# Editing a minibinder against a Halobacterium TATA-binding protein homolog

The target is a homolog of the TATA-binding transcription initiation factor from Halobacterium salinarum NRC-34001, possibly a single domain of it.

Target sequence: MEDPKDTITIENVVASTAIEQELDLSRVAMDLEGADYDPEQFPGLVYRLDEPSVVALLFGSGKLVITGGKHPVDAEHAVDTIDSRLEDLGLLDGYGDRAK

Starting minibinder, 93 residues: SIEAAFERFMRKVIEYLANNEDNPNSTLEFMKRQFKKMLKELGLEDLADAIEFKAQTLDRGKGRKLPVFIIMAKDADDDDADILSEILSLLRQ

Predicted structure:
């Protein structure tokens, strides 16, 4: 049960993490539907998600920035979704357990 | 304008996150400094005390962690709360 209203509202969440590899952003933009990449305007690839509604920024270094979340778990869900979609497209080198 | 100043603020935060190590304390300090500069540009520096910045680390399982930075309005009167809500809504696009 949630508490009654109080004076603090979480208004926005920003998260930063790294995928443990470099990314070819031109290839990611080609394979990942809905991704926008224009390095003349912004060095990162912009990927908007609907569930949760957030904006993800992917960089060639493997850095990933999530913005626009309402709750901390929105960022976690977004990272998990992006990891899964990149893996499904064959753009990752064995995510998670690197048993190599 | 509020929108233009906010865009400059967010671009600086995003660039910092993209180019720096994951250090929550350094990131919070940078965000606080840049947000205060934005408020000063807008003539709203009195509102700085109504904004809180927090870092939280989520456990993604398998020993992976996700640093998360939360920007919140706090203890504002009704008039200030409306202005702060407008500024913070820009974070969500």
């Amino acid at each position: 049960m949630e508490d009654p209203k109080d004076t603090i509202t979480i208004e926005n969440v920003v998260a930063s993490t790294a995928i443990e590899q470099e990314l070819d952003l031109s290839r990611v933009a080609m394979d990942l539907e809905g991704a926008d990449y224009d390095p003349e305007q912004f060095p990162g690839l912009v990927y908007r998600l609907d569930e949760p509604s957030v904006v993800a920024l992917l960089f060639g270094s493997g850095k990933l920035v999530i913005t626009g979340g309402k709750h901390p778990v929105d960022a976690e869900h977004a990272v998990d979704t992006i990891d899964s979609r990149l893996e499904d497209l064959g753009l990752l080198d064995g995510y998670g357990d690197r048993a190599k | 304008s509020i929108e233009a100043a906010f865009e400059r603020f967010m671009r600086k935060v995003i660039e910092y996150l993209a180019n720096n190590e994951d250090n929550p304390n350094s990131t919070l300090e940078f965000m606080k400094r840049q947000f205060k500069k934005m408020l000063k540009e807008l003539g709203l520096e009195d509102l700085a005390d109504a904004i809180e910045f927090k870092a939280q680390t989520l456990d993604r399982g398998k020993g992976r962690k996700l640093p998360v930075f939360i920007i919140m309005a706090k203890d504002a009167d009704d008039d200030d709360a409306d202005i702060l809500s407008e500024i913070l809504s820009l974070l969500r696009q």

The site centres on the target strand from Asn12 to Ala18, with neighbouring sheet residues including Leu57, Phe59, Lys63 and Val65, and a helix bearing Pro72, Glu76 and Val79. The binder pairs its second strand with that target strand and lays its first helix across the sheet.

All structures and binding outcomes here are computed, not measured. Each candidate is built on the current lead, and its edits carry forward only if it takes over that role.

## L91S

On this prediction, L91S would make binding stronger. In the binder's fourth helix, Leu91 rests against target Asn12, whereas serine hydrogen-bonds to Asn12 and the backbone of Gly68. A small hydroxyl group probably suits this polar patch better than a hydrocarbon. This candidate becomes the current lead.

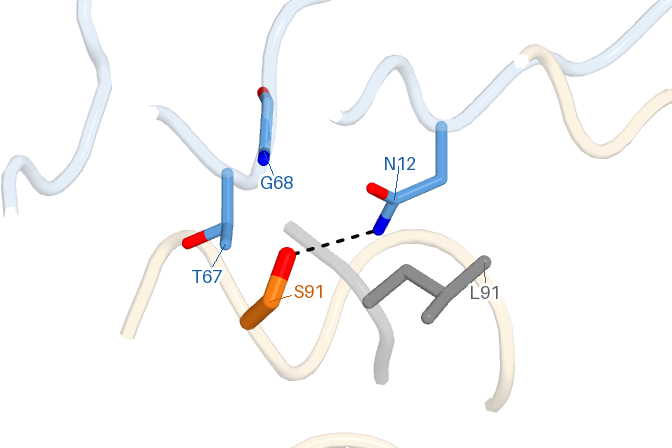
L91S beside target Asn12 and Gly68, with the old side chain gray, the new one orange and target residues blue. Throughout, dashed lines are the polar contacts of just the one model drawn; the discussion ignores those that don't recur across predictions.

## A18K and L66E

With A18K and L66E, the binder is expected to bind far less tightly. Leu66, on the second strand, covers target Ala15, Thr17, Ala75, Glu76 and Val79, but glutamate keeps only Thr17. Binder Lys18 retains target Phe59 and approaches Lys63. Lost hydrophobic packing and charge repulsion could both contribute.

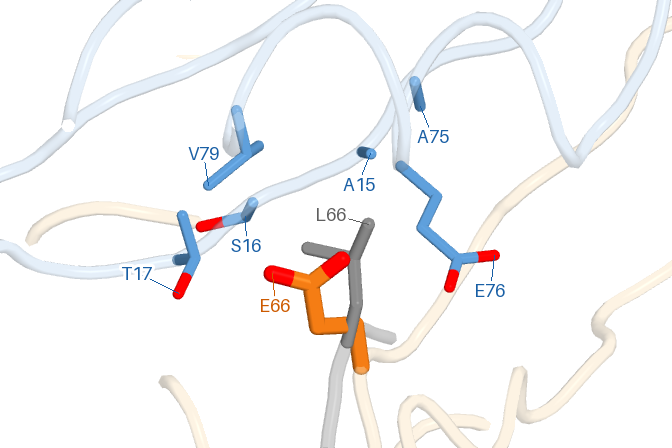
L66E with target Ala15, Thr17, Glu76 and Val79.

## A81K

For the A81K variant, we'd expect binding on par with the current lead's. This fourth-helix position trades contact with target Ile8 for a glancing approach to Ile10, suggesting that it contributes little.

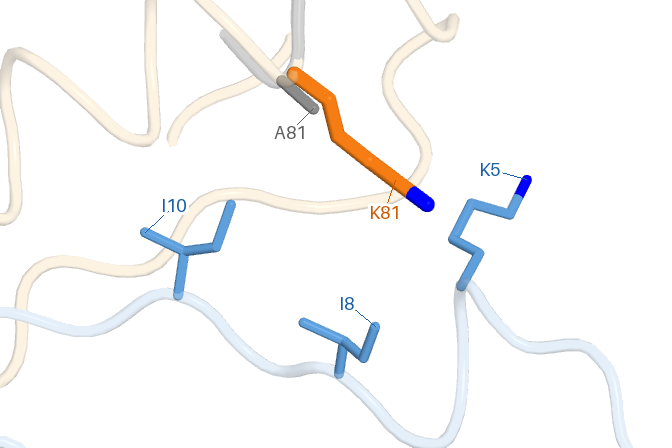
A81K near target Lys5, Ile8 and Ile10.

## R11A and L17I

The candidate with R11A and L17I is predicted to have lower affinity. In the first helix, Ile17 preserves leucine's contacts with target Ser16, Lys63 and Val65, while Ala11 loses arginine's contact with target Phe42. That loss may matter, although isoleucine's branching could also fit less well.

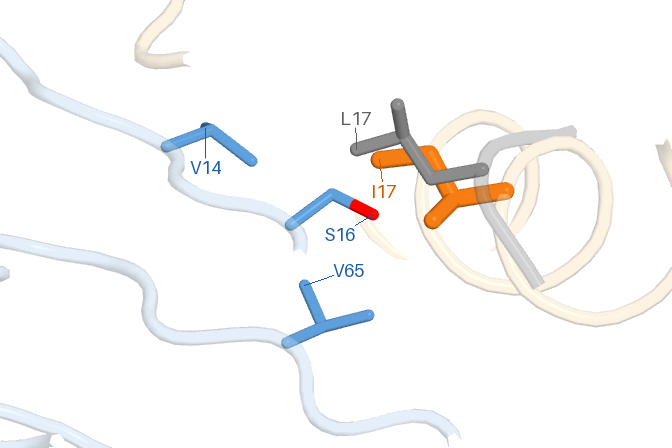
L17I against target Val14, Ser16 and Val65.

## L66F and K74E

As modelled, L66F and K74E would leave binding about the same. Binder Phe66 keeps target Ala15, Thr17 and Val79 but gives up Ala75 and Glu76, so another hydrophobic residue appears acceptable here. Loop residue Glu74 settles against target Thr9, which lysine only grazes.

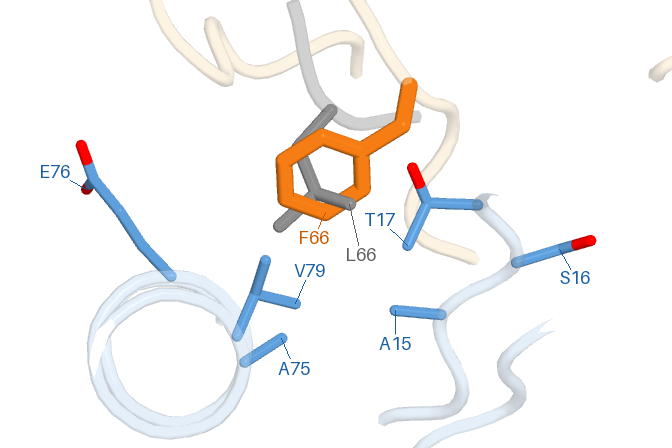
L66F with target Ala15, Thr17 and Val79.

## F6D and V68M

With F6D and V68M, looser binding is expected. Binder Met68 extends valine's contact with target Ala15 to Val13 and Pro72, but binder Leu58 and Ile70 lose Pro72. Asp6 drops phenylalanine's faint contact with target Asn12. Methionine may displace its neighbours, or aspartate may unsettle the first helix.

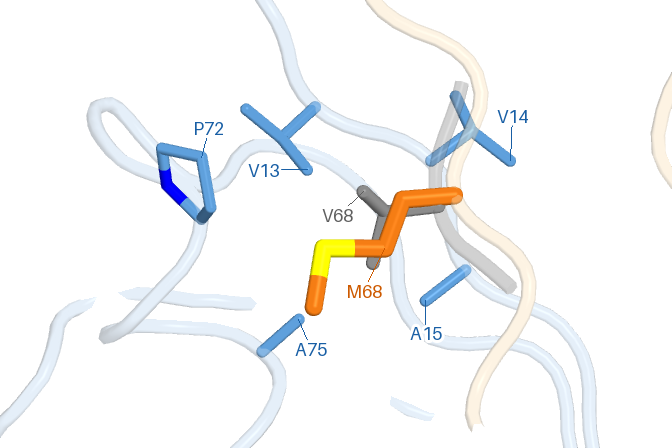
V68M among target Val13, Ala15 and Pro72.

## R60L and R92N

For R60L with R92N, we'd expect binding comparable to the current lead's. On the first strand, Leu60 forfeits salt bridges to target Asp80 and Asp83 and meets Glu76 instead. In the fourth helix, Asn92 keeps target Gly68 but loses Glu11, Gly69 and Lys70. Neither arginine seems essential, perhaps because water competes for such polar contacts.

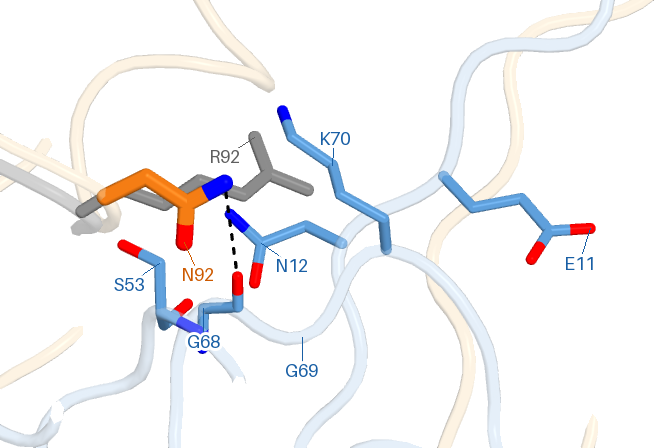
R92N near target Glu11, Gly68 and Lys70.

## F69Y and R92H

The pair F69Y and R92H is computed to preserve affinity. Binder Tyr69 maintains the backbone pairing with target Val14, which needs no particular side chain. Binder His92, like arginine, lies against target Gly68 and Lys70 and hydrogen-bonds to the Glu11 backbone.

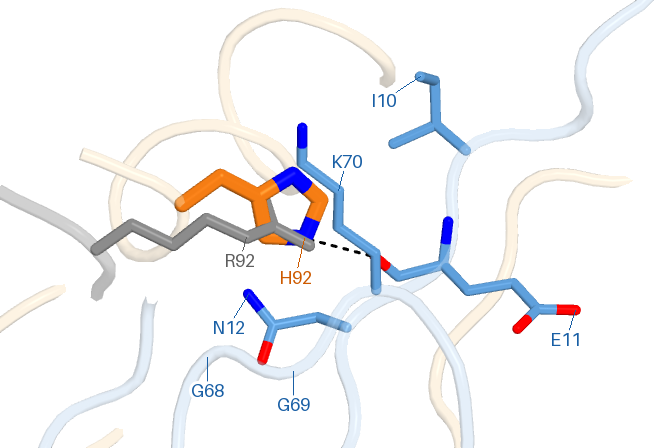
R92H beside target Glu11, Gly68 and Lys70.

## P67N and I71S

On this prediction, P67N and I71S would strengthen binding. Both lie on the binder's pairing strand. Asn67 keeps the backbone bond to target Ser16, while Ser71 extends pairing from target Asn12 to Glu11 and nestles against Asn12. Removing proline may also relax the strand, but the edits' contributions cannot be separated. This candidate becomes the current lead.

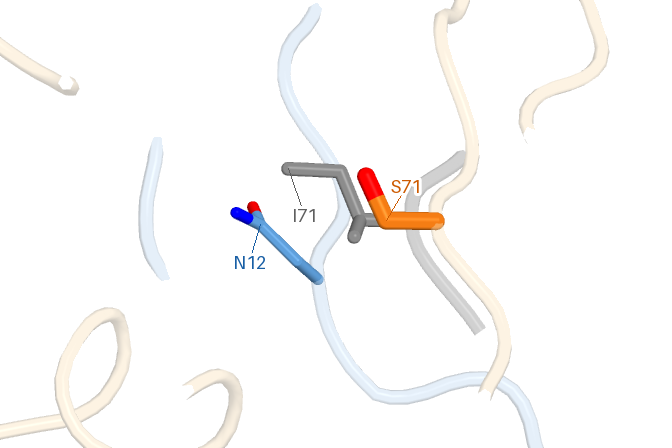
I71S beside target Asn12.

## D22E and R92D

With D22E and R92D, the binder is expected to hold less tightly. Loop residue Glu22 loses aspartate's salt bridge to target Lys63 despite the unchanged charge, suggesting that reach matters. Binder Asp92 gains a salt bridge to target Lys70 but loses arginine's bonds to Glu11. Either edit could be responsible.

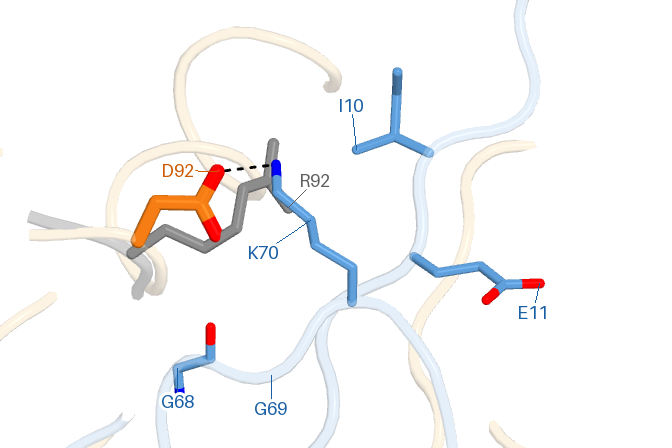
R92D with target Glu11 and Lys70.

## L17D

For the L17D variant, we'd expect binding far weaker than the current lead's. Binder Leu17 sits on target Ser16 and Val65. Aspartate hydrogen-bonds to Ser16 and forms a salt bridge with target Lys63, but abandons Val65, and binder Ala18 loses target Phe59. The new polar bonds probably cannot repay the lost packing and the cost of stripping water from a charge.

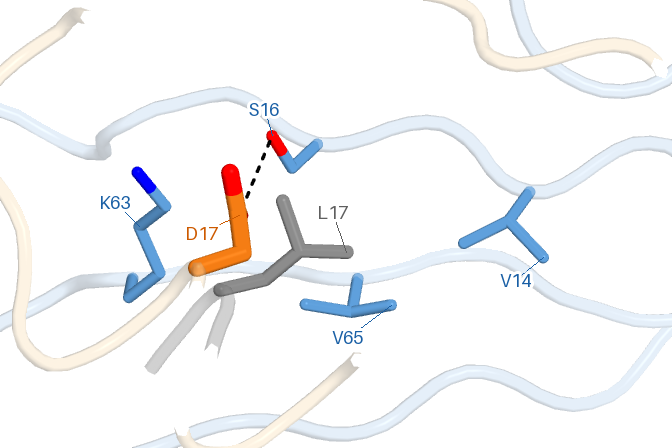
L17D among target Ser16, Lys63 and Val65.

## E52Y and S71T

The combination of E52Y and S71T is modelled as affinity-preserving. On the first strand, Tyr52 reaches target Ile8, where glutamate has no lasting contact. Binder Thr71 keeps the pairing with target Glu11 and Asn12. New backbone bonds form to target Thr7 and Thr9, perhaps offset by lost packing elsewhere.

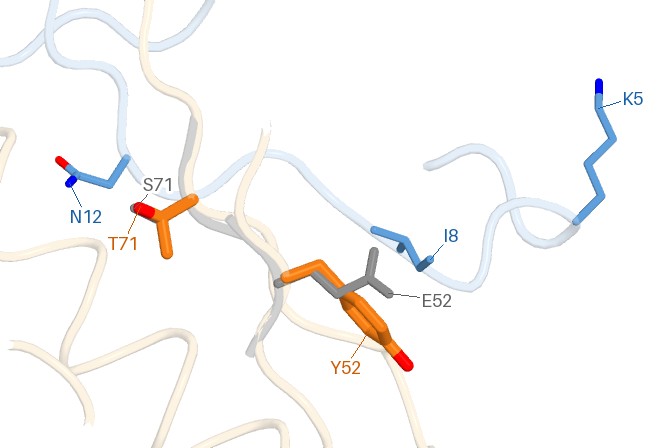
S71T and E52Y with target Lys5, Ile8 and Asn12.

## N67T and S89H

As computed, N67T and S89H would weaken binding. Binder Thr67 still pairs with target Ser16, and His89, in the fourth helix, loses only a marginal contact with target Glu11. The contacts do not explain this result.

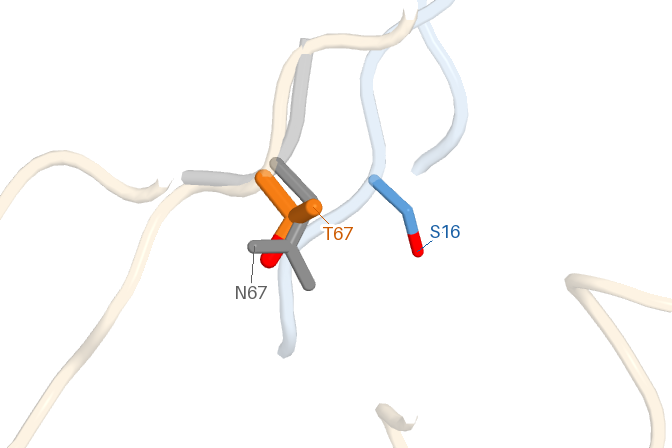
N67T opposite target Ser16.

## D22F

With D22F, the binder is expected to bind less tightly. Phenylalanine gives up the salt bridge to target Lys63 and merely brushes Ser16. This lone edit supports a role for that bridge, which glutamate also fails to make.

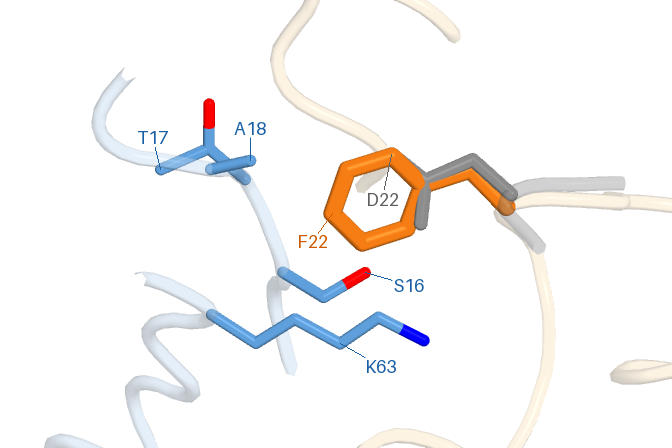
D22F near target Ser16 and Lys63.

## L88H

For L88H, we'd expect weaker binding than the current lead's. In the fourth helix, histidine keeps leucine's contacts with target Glu11 and Asn12, adding Ile10 and a hydrogen bond to the Glu11 backbone. However, binder Met10 loses target Val14 and Thr67, and binder Ile14 also loses Thr67. The ring may disturb the seating of the first helix.

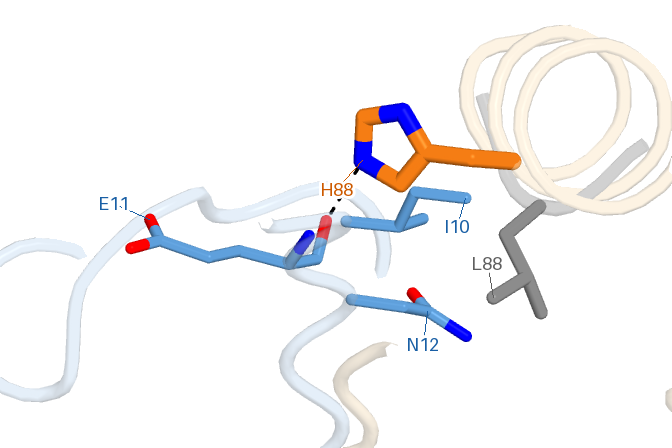
L88H against target Ile10, Glu11 and Asn12.

## F6L and L88F

Together, F6L and L88F are predicted to lower affinity. Binder Phe88 retains target Glu11 and Asn12, while binder Leu6 loses a faint contact with Asn12. Binder Met10 again parts from target Val14 and Thr67, consistent with a ring fitting poorly at position 88, though F6L may contribute.

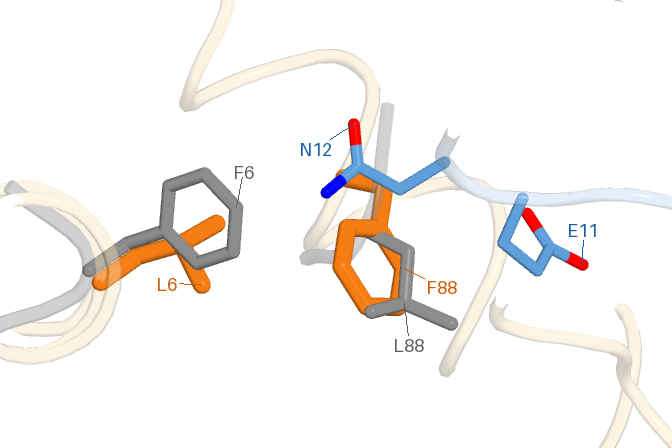
L88F and F6L near target Glu11 and Asn12.

## Q56R and F69W

On this prediction, Q56R and F69W would make little difference to binding. Binder Arg56 loses a slight contact with target Pro72. Binder Trp69 keeps its backbone pairing and spreads over target Val14, Ala15 and Ser16, a gain possibly cancelled as binder Ile14 leaves target Phe59.

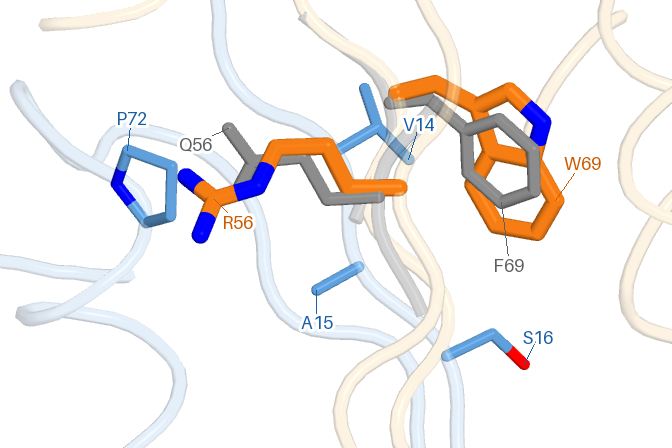
F69W and Q56R with target Val14, Ala15, Ser16 and Pro72.

## E15R and M72K

With E15R and M72K, the binder is expected to bind more tightly. On the second strand, Lys72 exchanges methionine's contact with target Ile8 for Thr9 and Glu11. Neither residue at first-helix position 15 engages the target consistently. Added positive charge may suit this acidic target, although no new salt bridge appears and neither edit is tested alone. Both are retained.

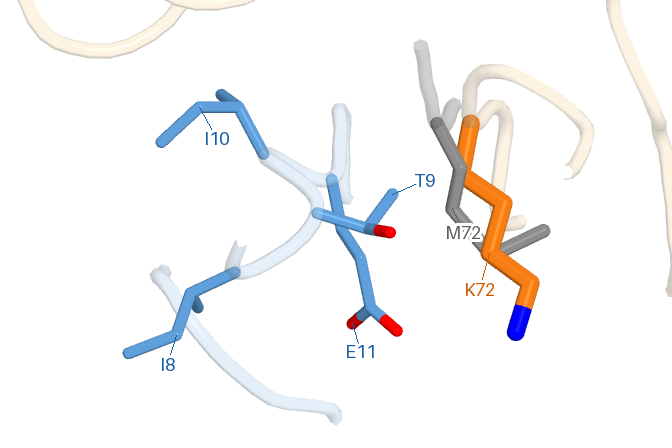
M72K beside target Ile8, Thr9 and Glu11.

## The design with L91S, P67N, I71S, E15R and M72K

The best design carries these five edits. It is predicted to bind far more strongly than the starting design, with a confidently modelled interface.

Final sequence: SIEAAFERFMRKVIRYLANNEDNPNSTLEFMKRQFKKMLKELGLEDLADAIEFKAQTLDRGKGRKLNVFISKAKDADDDDADILSEILSLSRQ

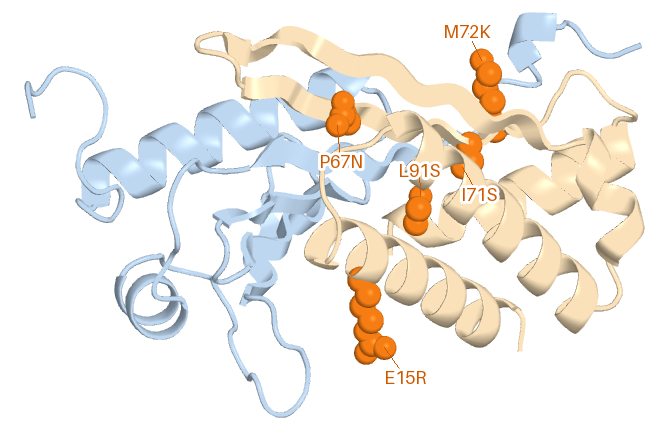
The final complex, with the target pale blue, the binder pale orange and side chains that differ from the start as orange spheres.

The predictions favor a binder whose residues 67, 69 and 71 pair by their backbones with target Ser16, Val14 and Asn12. Asn67 together with serine or threonine at 71 suits this strand, and position 69 accepts various aromatics. Hydrophobic side chains flank it: binder Met10, Ile14 and Leu17 on the target sheet, and leucine or phenylalanine at 66 against target Val79. Around the edges, the models favor binder Asp22 near target Lys63, Leu88 and a small, polar Ser91 near target Asn12, and Arg15 together with Lys72.

Binder positions 60 and 92 appear more forgiving. The changes to avoid are aspartate at 17, rings at 88 and replacement of Asp22, along with glutamate at 66 and replacement of Phe6, for which the evidence comes only from paired edits.